The target is a HEPN domain-containing protein from Spirosoma, and the binder is an antibody Fv. The site comprises a loop, the helix that follows it, and a second helix leading to the end of the target chain.

Target sequence: MSRTKDDLISYRVERAYGTLQTAKKLAESGDWNGVANRLYYACFYAVLALLAKNDMDTYTHKGVKSMLNQHFIKSGLVDVVWGKIYQKLFDNRNEADYEDFIDFDEEKIGAFVEDAENFIKLITSLAKQ

Starting Fv: VH: QVQLTESGPGLVAPSQSLSITCTVSGFPVSDYLYHWVRQPPGKGLEWLVVIYVGGRKLYNSALKSRLSISKDNSKSQVFLKMNSLQTDDTAMYYCARDSVMSYWGQGTTLTVSS VL: DIELTQSPATLSVTPGDSVSLSCRASQSVNKFLHWYQQKSHESPRLLIKYARFSDSGIPSRFSGSGSGTDFTLSINSVETEDFGMYFCQQQLEIPLTFGGGTKLEIK

The two are predicted to dock like this:
């Protein structure tokens, strides 16, 4: 039972960082809508690793956000600033995927690359504790 | 309204042990994580220990052998126990809540004097 | 342990001046650096978290910047209530550590 849990956590952490690297490559090529998408998913996989560490299961985007807020942000373990960043990444992904004629650029999305990287560092450190 | 209030014995002789209490109100003590931080007179801040919601504890390794932290949910209290007190343990002792220490008590002074 | 070195140790200013306080880490702490204010006979008060985010209720004249090893707390147009001690604190590694402080005092 615990061996598969540790493997799942490690897999999700690896996927979070791999997805972040993809976002950075998209930024180099100027695909900022792609960056918005990949930054969200990188953070999403980091939160999934934290949920796995805490024996929590959900796979919906809203469910993951709800569990992050209810169990980690409300308790003060994860500061509210990171909840605000996750919400903004969630919203940016939604706009990038569904909104016609939305073109993100470096000015709109570039600052979130560092925010997402630091979010992932924080969340995965809690998942490995 | 979030409040943390520290209390302790004030004056203690060297080599003794003591317990310092953080009493909380405005929220359930069981729902949050807590730090203890001390400040010698006229000096800076030294982090001592954290207790997480699930009960996991992390100690400043320099002091780990002499410290323990615990919670009593029924009393809305967090405790710091210190053993083998020395004069250089004289300080203001604070409890703080949240990982970024967003809320602090007013502190309680401990004086260790022979 | 990660050491935080604050400079200057004392900063004497007139109300209305703008100032910058420095914190340097012995190794990278990324953005995991916080700033606290401590007035005489009071407990610390969180000002800036994760290098640049203001805590709730903090006046806009306080701002933070930096990443890695070099961090700055800026106070635009110092007010009389701002005099006191300022500490930086890193949250990257246990033990959590504080800088030695900068005293902001009236000139």
């Amino acid at each position: 039972m615990s061996r598969t849990k540790d493997d799942l956590i490690s897999y999700r952490v690896e996927r979070a960082y791999g997805t972040l690297q993809t976002a950075k490559k998209l930024a180099e090529s100027g695909d900022w809508n792609g960056v918005a998408n990949r930054l969200y998913y990188a953070c999403f996989y980091a939160v999934l690793a934290l949920l796995a560490k805490n024996d929590m299961d959900t796979y919906t985007h809203k469910g993951v956000k709800s569990m992050l807020n209810q169990h980690f942000i409300k308790s003060g373990l994860v500061d509210v600033v990171w909840g605000k960043i996750y919400q903004k990444l969630f919203d940016n992904r939604n706009e990038a995927d569904y909104e016609d004629f939305i073109d993100f650029d470096e000015e709109k999305i570039g600052a979130f690359v560092e925010d997402a990287e630091n979010f992932i560092k924080l969340i995965t450190s809690l998942a490995k504790q | 309204q979030v409040q943390l209030t520290e209390s302790g014995p004030g004056l203690v002789a060297p080599s003794q042990s003591l317990s310092i209490t953080c009493t909380v109100s405005g929220f359930p003590v069981s729902d949050y994580l807590y730090h203890w931080v001390r400040q010698p007179p006229g000096k800076g801040l030294e982090w001592l220990v954290v207790i997480y919601v699930g009960g996991r504890k992390l100690y400043n390794s320099a002091l780990k052998s002499r410290l323990s932290i615990s919670k009593d949910n029924s009393k809305s209290q967090v405790f710091l126990k210190m053993n083998s007190l020395q004069t250089d343990d004289t300080a203001m002792y604070y409890c703080a809540r949240d990982s970024v220490m967003s809320y602090w008590g007013q502190g309680t002074t401990l004086t260790v004097s022979s | 342990d990660i050491e935080l070195t604050q400079s200057p140790a004392t900063l004497s200013v007139t109300p209305g001046d703008s100032v910058s306080l420095s914190c340097r880490a012995s190794q990278s702490v990324n953005k995991f650096l916080h700033w606290y204010q401590q007035k005489s006979h009071e407990s610390p008060r969180l000002l800036i978290k994760y290098a640049r985010f203001s805590d709730s209720g903090i006046p806009s004249r306080f701002s933070g910047s930096g990443s890695g090893t070099d961090f700055t707390l800026s106070i635009n147009s110092v007010e009389t209530e701002d005099f006191g001690m300022y500490f930086c604190q890193q949250q990257l590694e246990i033990p959590l550590t504080f800088g030695g402080g900068t005293k902001l005092e009236i000139k």

Residues are numbered sequentially along each chain, without an antibody numbering scheme. The heavy chain meets the target's Ser75 to Asp79 loop and terminal Gln129. The light chain reaches target Asp79 and covers the helices, around Val81 and Trp82 and from Glu114 to Leu122.

All structures and binding effects here are computed, not measured. Each mutant is built on and compared with the reference, the best design so far.

## Heavy Y32F / light F53R

Versus the starting Fv, the heavy Y32F/light F53R mutant is predicted to be a far weaker binder. Heavy Tyr32 originally rests against target Ser75, and light Phe53 against target Val81. The mutant cannot be placed reliably, so its contacts are unknown. A charge beside the nonpolar valine is a plausible cost, but the two swaps are not separated.

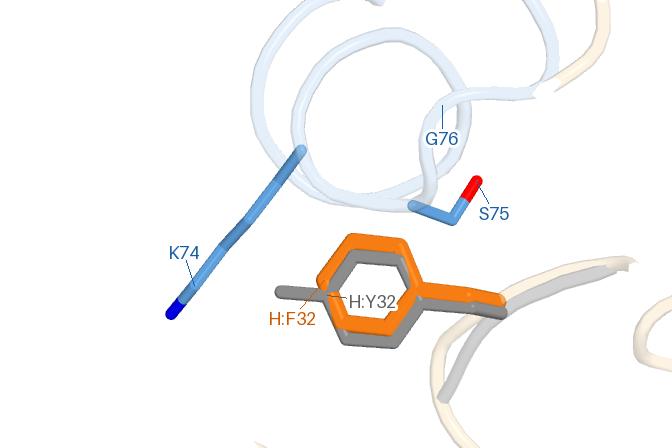
Heavy Y32F overlaid on the reference pose near target Lys74, Ser75 and Gly76, with the old side chain gray, the new one orange and target residues blue. Only one of the repeated predictions is pictured each time, with dashes for its possible hydrogen bonds; the text counts only contacts that most of the models share.

## Heavy Y32H / light Y50R

With heavy Y32H/light Y50R, the modelled association is strongly disfavored relative to the reference. Again no dependable complex emerges. Besides altering the contact with target Ser75, the pair removes the light Tyr50 ring from target Asp79, Val81 and Trp82. Arginine could in principle pair with the aspartate, but may suit its hydrophobic neighbors poorly.

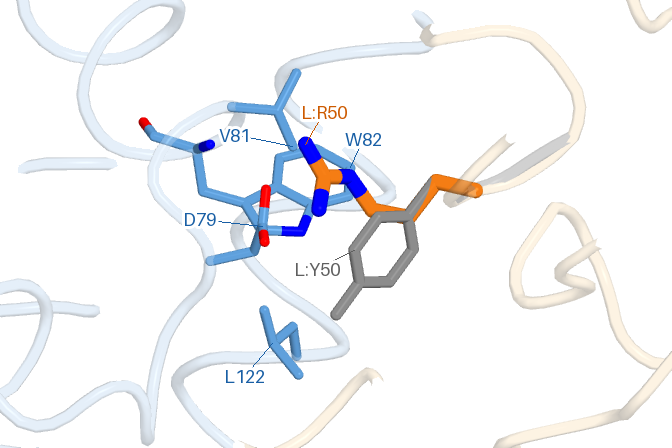
Light Y50R overlaid on the reference pose near target Asp79, Val81, Trp82 and Leu122.

## Light N30S

The light N30S mutant is expected to bind the target better. In CDR-L1, Asn30 only grazes target Asn118 and Lys121, whereas serine hydrogen-bonds to Lys121. The shorter side chain seems to put its oxygen in a better place to meet the lysine. This mutant becomes the reference.

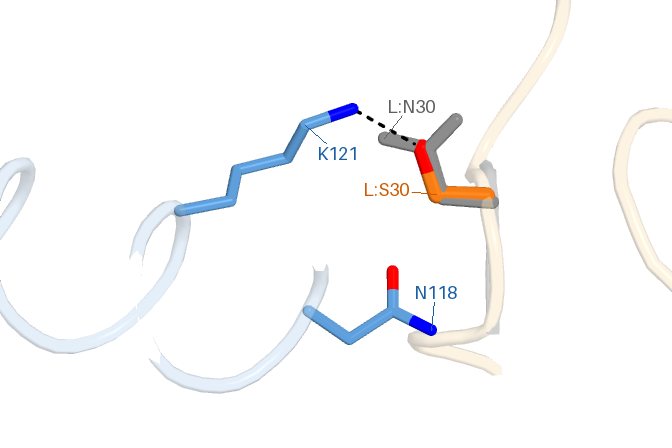
Light N30S beside target Asn118 and Lys121.

## Light F53Y

Against the new reference, light F53Y is predicted to give the weaker binder. In the reference, Phe53 of CDR-L2 lies against target Val81 and Ile85, and tyrosine keeps only the Val81 contact. The added hydroxyl may be hard to accommodate on this nonpolar patch.

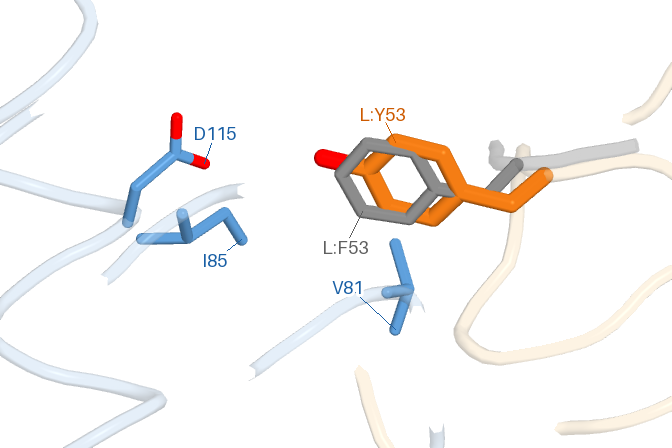
Light F53Y with target Val81, Ile85 and Asp115.

## Light S30D/F53I

For light S30D/F53I, the computed association is heavily disfavored. The swaps replace the serine bonded to target Lys121 and the ring covering target Val81 and Ile85, and no trustworthy pose results. Aspartate might have suited the lysine, and isoleucine is still hydrophobic, so shape may be the problem at either position.

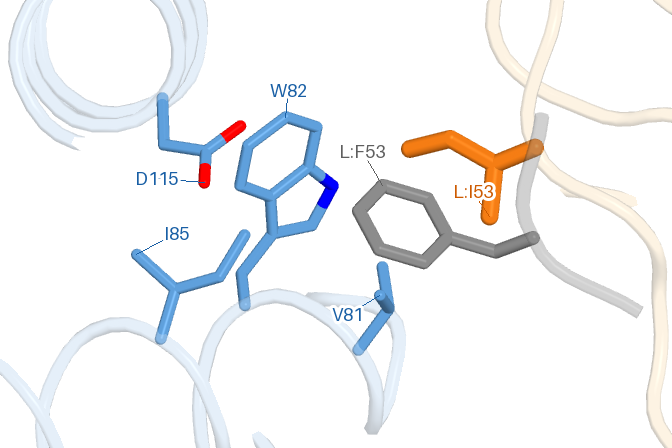
Light F53I with target Val81, Trp82, Ile85 and Asp115.

## Light Y50F

The light Y50F mutant is predicted to bind about equally well. Phenylalanine sits against target Asp79, Val81 and Trp82 just as tyrosine does, suggesting that the ring does the work at this CDR-L2 position and the hydroxyl adds little. The reference keeps tyrosine.

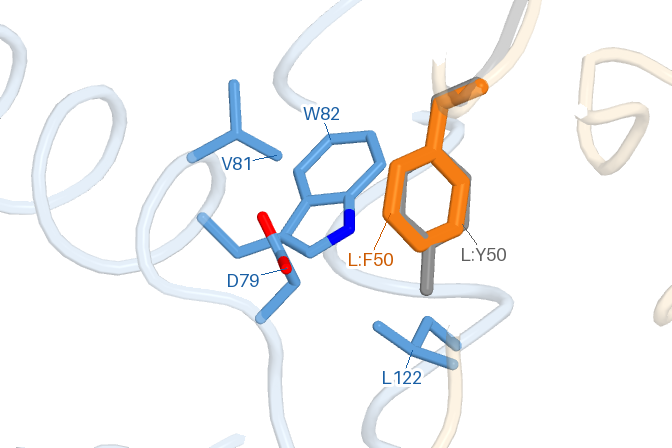
Light Y50F among target Asp79, Val81, Trp82 and Leu122.

## Heavy D98N / light K31S

Versus the reference, heavy D98N/light K31S is modelled as the stronger binder. Heavy Asn98 in CDR-H3 touches target Gly76 as the aspartate did, but without the charge. Light Ser31 trades the lysine's salt bridge to target Glu114 and its packing against target Asn118 for a hydrogen bond to Asn118. Elsewhere, heavy Arg56 stops packing against target Gln129, and heavy Val100 and light Tyr50 lose target Asp79.

Given these losses, the contacts alone do not explain the gain. Neutral side chains may be cheaper to withdraw from water, though neither swap can be credited separately. Both enter the reference.

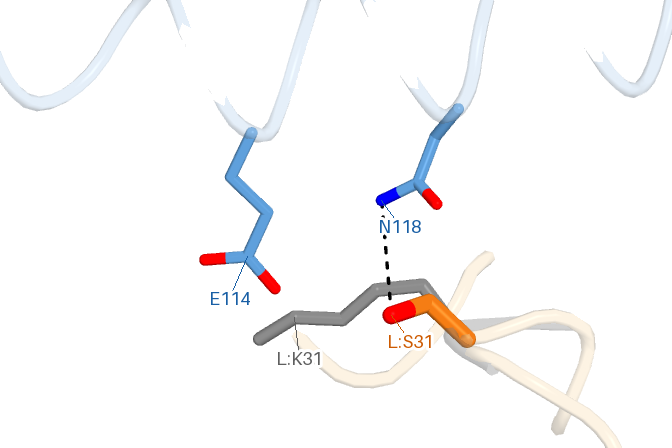
Light K31S beside target Glu114 and Asn118.

## Heavy N98T / light K49R

For the Fv carrying heavy N98T/light K49R, association is predicted to be far less favorable. In the reference, heavy Asn98 meets target Gly76, and the light framework residue Lys49 forms a salt bridge with target Asp79. The mutant's placement is too uncertain to read. Either the bulkier arginine or the branched threonine could disturb the fit along the loop.

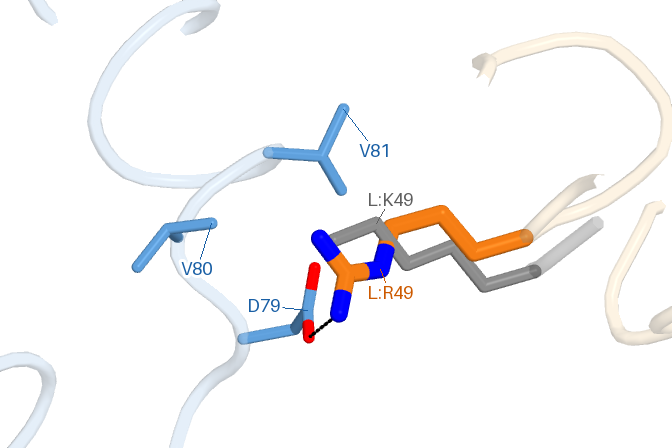
Light K49R near target Asp79, Val80 and Val81.

## Heavy Y52E/R56I

The heavy Y52E/R56I mutant is expected to bind better. Within CDR-H2, the hydrogen bond to target Gln129 passes from Arg56 to Glu52, and Ile56 hardly reaches the glutamine. The tyrosine's contact with target Leu77 goes, while heavy Val100 regains target Asp79 and light Tyr50 gains packing against target Val81. Holding the chain end from a different position may let the Fv sit better. The pair is carried forward.

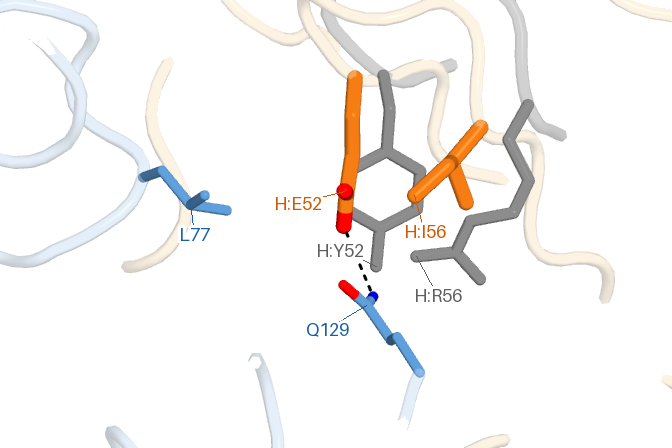
Heavy Y52E/R56I with target Leu77 and Gln129.

## Heavy V100T

Compared with the reference, heavy V100T is predicted to be about as good a binder. Threonine keeps the valine's contact with target Asp79 and adds a hydrogen bond to it, and light Tyr50 also regains that aspartate. The new bond may only repay the cost of taking both polar groups out of water. Valine stays.

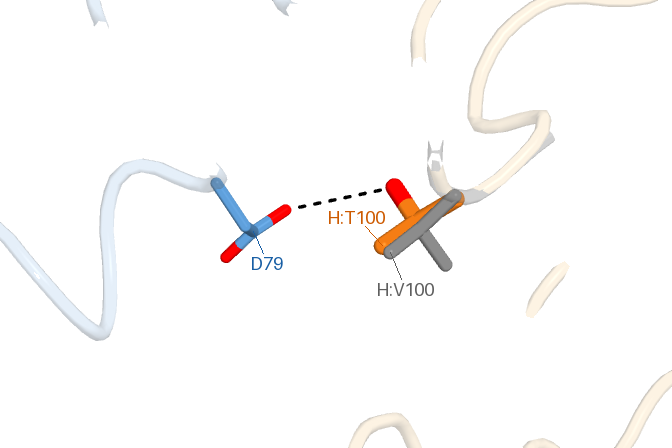
Heavy V100T beside target Asp79.

## Heavy Y32F/E52R

With heavy Y32F/E52R, the computed association is on par with the reference, which is retained. Heavy Phe32 still rests on target Ser75. Heavy Arg52 keeps the hydrogen bond to target Gln129 and adds contact with target Leu77. Light Tyr50 picks up target Asp79, while heavy Ser99 loses a hydrogen bond to the target's Gly76 backbone.

Glutamine can both donate and accept hydrogen bonds, which may be why either charge serves. The tolerance of heavy Phe32 here also points to light F53R as the likelier problem in the first mutant.

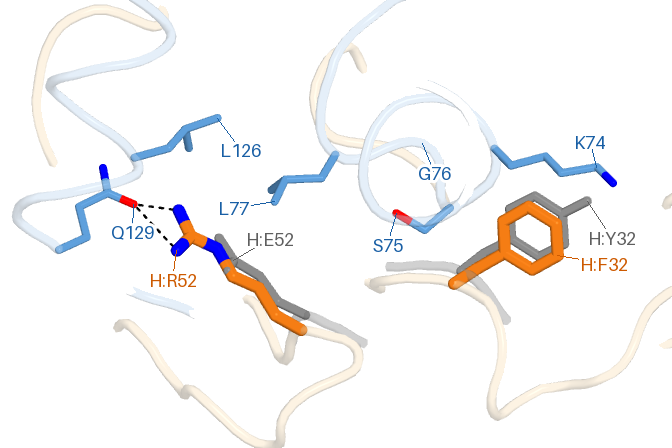
Heavy Y32F/E52R with target Lys74 to Leu77, Leu126 and Gln129.

## Heavy L58F / light F32V

The heavy L58F/light F32V mutant is predicted to bind far worse. Light Phe32 spans target Asn118, Lys121 and Leu122, whereas heavy Leu58 only brushes target Gln129. Neither replacement holds a consistent contact. Heavy Glu52 also loses its bond to Gln129, and target Gly76 loses packing from heavy Leu33 and a hydrogen bond from heavy Ser99. Valine's inability to fill in for the ring is the likelier cause, although it is not tested alone.

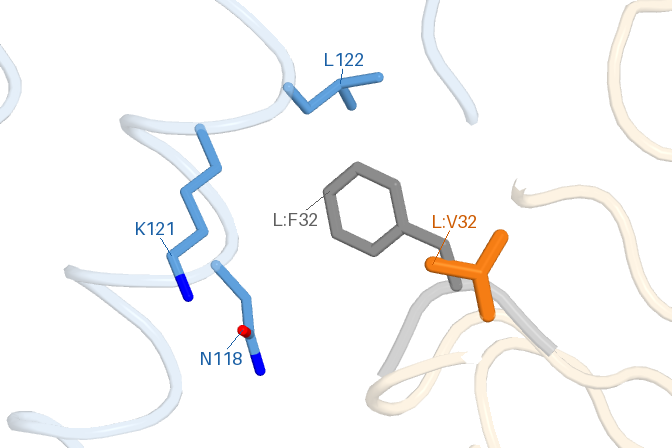
Light F32V facing target Asn118, Lys121 and Leu122.

## Heavy L33T/S99T

Versus the reference, heavy L33T/S99T is expected to be a roughly equal binder. Heavy Thr99 preserves the serine's hydrogen bonds to the backbone of target Gly76 and Leu77. Heavy Thr33 gives up the leucine's packing on those residues and only skims target Ser75 and Leu77. Its neighbors may compensate, as heavy Val53 now meets both and heavy Glu52 meets Leu77. Light Tyr50 loses target Val81. Neither swap is kept.

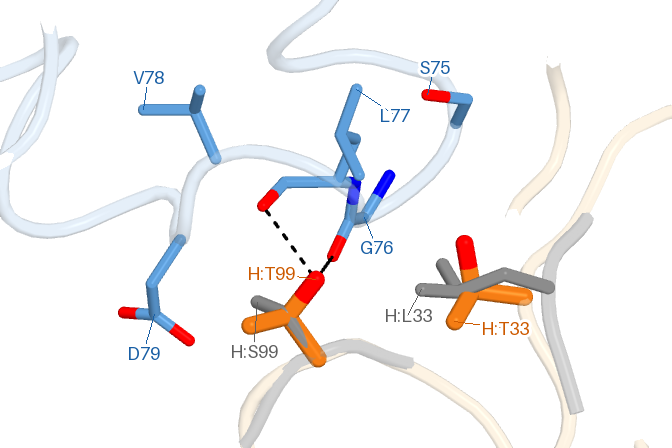
Heavy L33T/S99T along the target loop from Ser75 to Asp79.

## Light Y50N

For light Y50N, the modelled association is strongly disfavored. Tyrosine covers target Val81 and Trp82, but asparagine reaches only Trp82. New hydrogen bonds from light Ser31 and Ser67 to target Glu114 do not make up the difference. Together with the neutral Y50F result, this suggests that the position needs its aromatic ring.

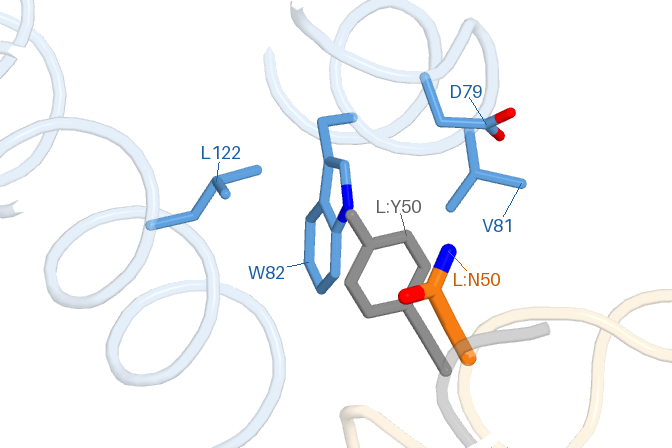
Light Y50N among target Asp79, Val81, Trp82 and Leu122.

## The resulting design and the target's preferences

The best design combines heavy Y52E/R56I/D98N with light N30S/K31S. It is predicted to bind far better than the starting Fv, and its interface is modelled with confidence.

Final Fv: VH: QVQLTESGPGLVAPSQSLSITCTVSGFPVSDYLYHWVRQPPGKGLEWLVVIEVGGIKLYNSALKSRLSISKDNSKSQVFLKMNSLQTDDTAMYYCARNSVMSYWGQGTTLTVSS VL: DIELTQSPATLSVTPGDSVSLSCRASQSVSSFLHWYQQKSHESPRLLIKYARFSDSGIPSRFSGSGSGTDFTLSINSVETEDFGMYFCQQQLEIPLTFGGGTKLEIK

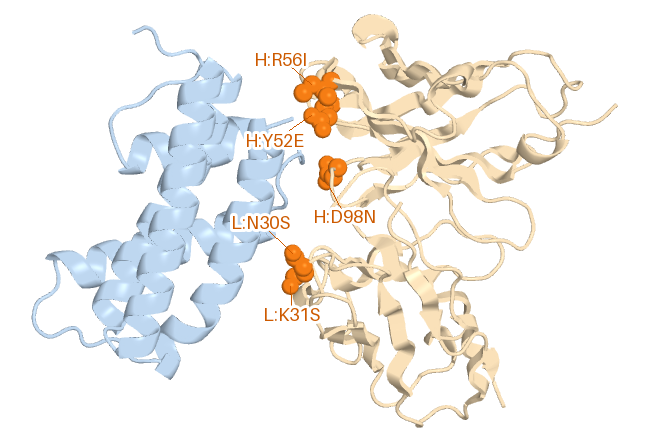
The whole final complex, with the target pale blue, the Fv pale orange and side chains that differ from the start as orange spheres.

The predictions favor light-chain aromatics on the target's helices: Phe32 against Asn118, Lys121 and Leu122, tyrosine or phenylalanine at position 50 against Val81 and Trp82, and Phe53 against Val81. Beside them, serines at light 30 and 31 supply short hydrogen bonds, though only the former is tested alone. Light Lys49 and Arg52 retain salt bridges to target Asp79 and Asp115.

On the heavy chain, the favored design has a small hydroxyl side chain at 99 to bond with the target loop's backbone, asparagine at 98, and a hydrogen-bonding partner for target Gln129 at 52, alongside isoleucine at 56. Heavy positions 32, 33 and 100 appear to accept modest changes without gain.

The clearest things to avoid are a small polar residue at light 50 and an added hydroxyl at light 53. Paired swaps also argue, less directly, against shrinking light Phe32, removing the ring at light 53, or putting arginine at light 49 or 50.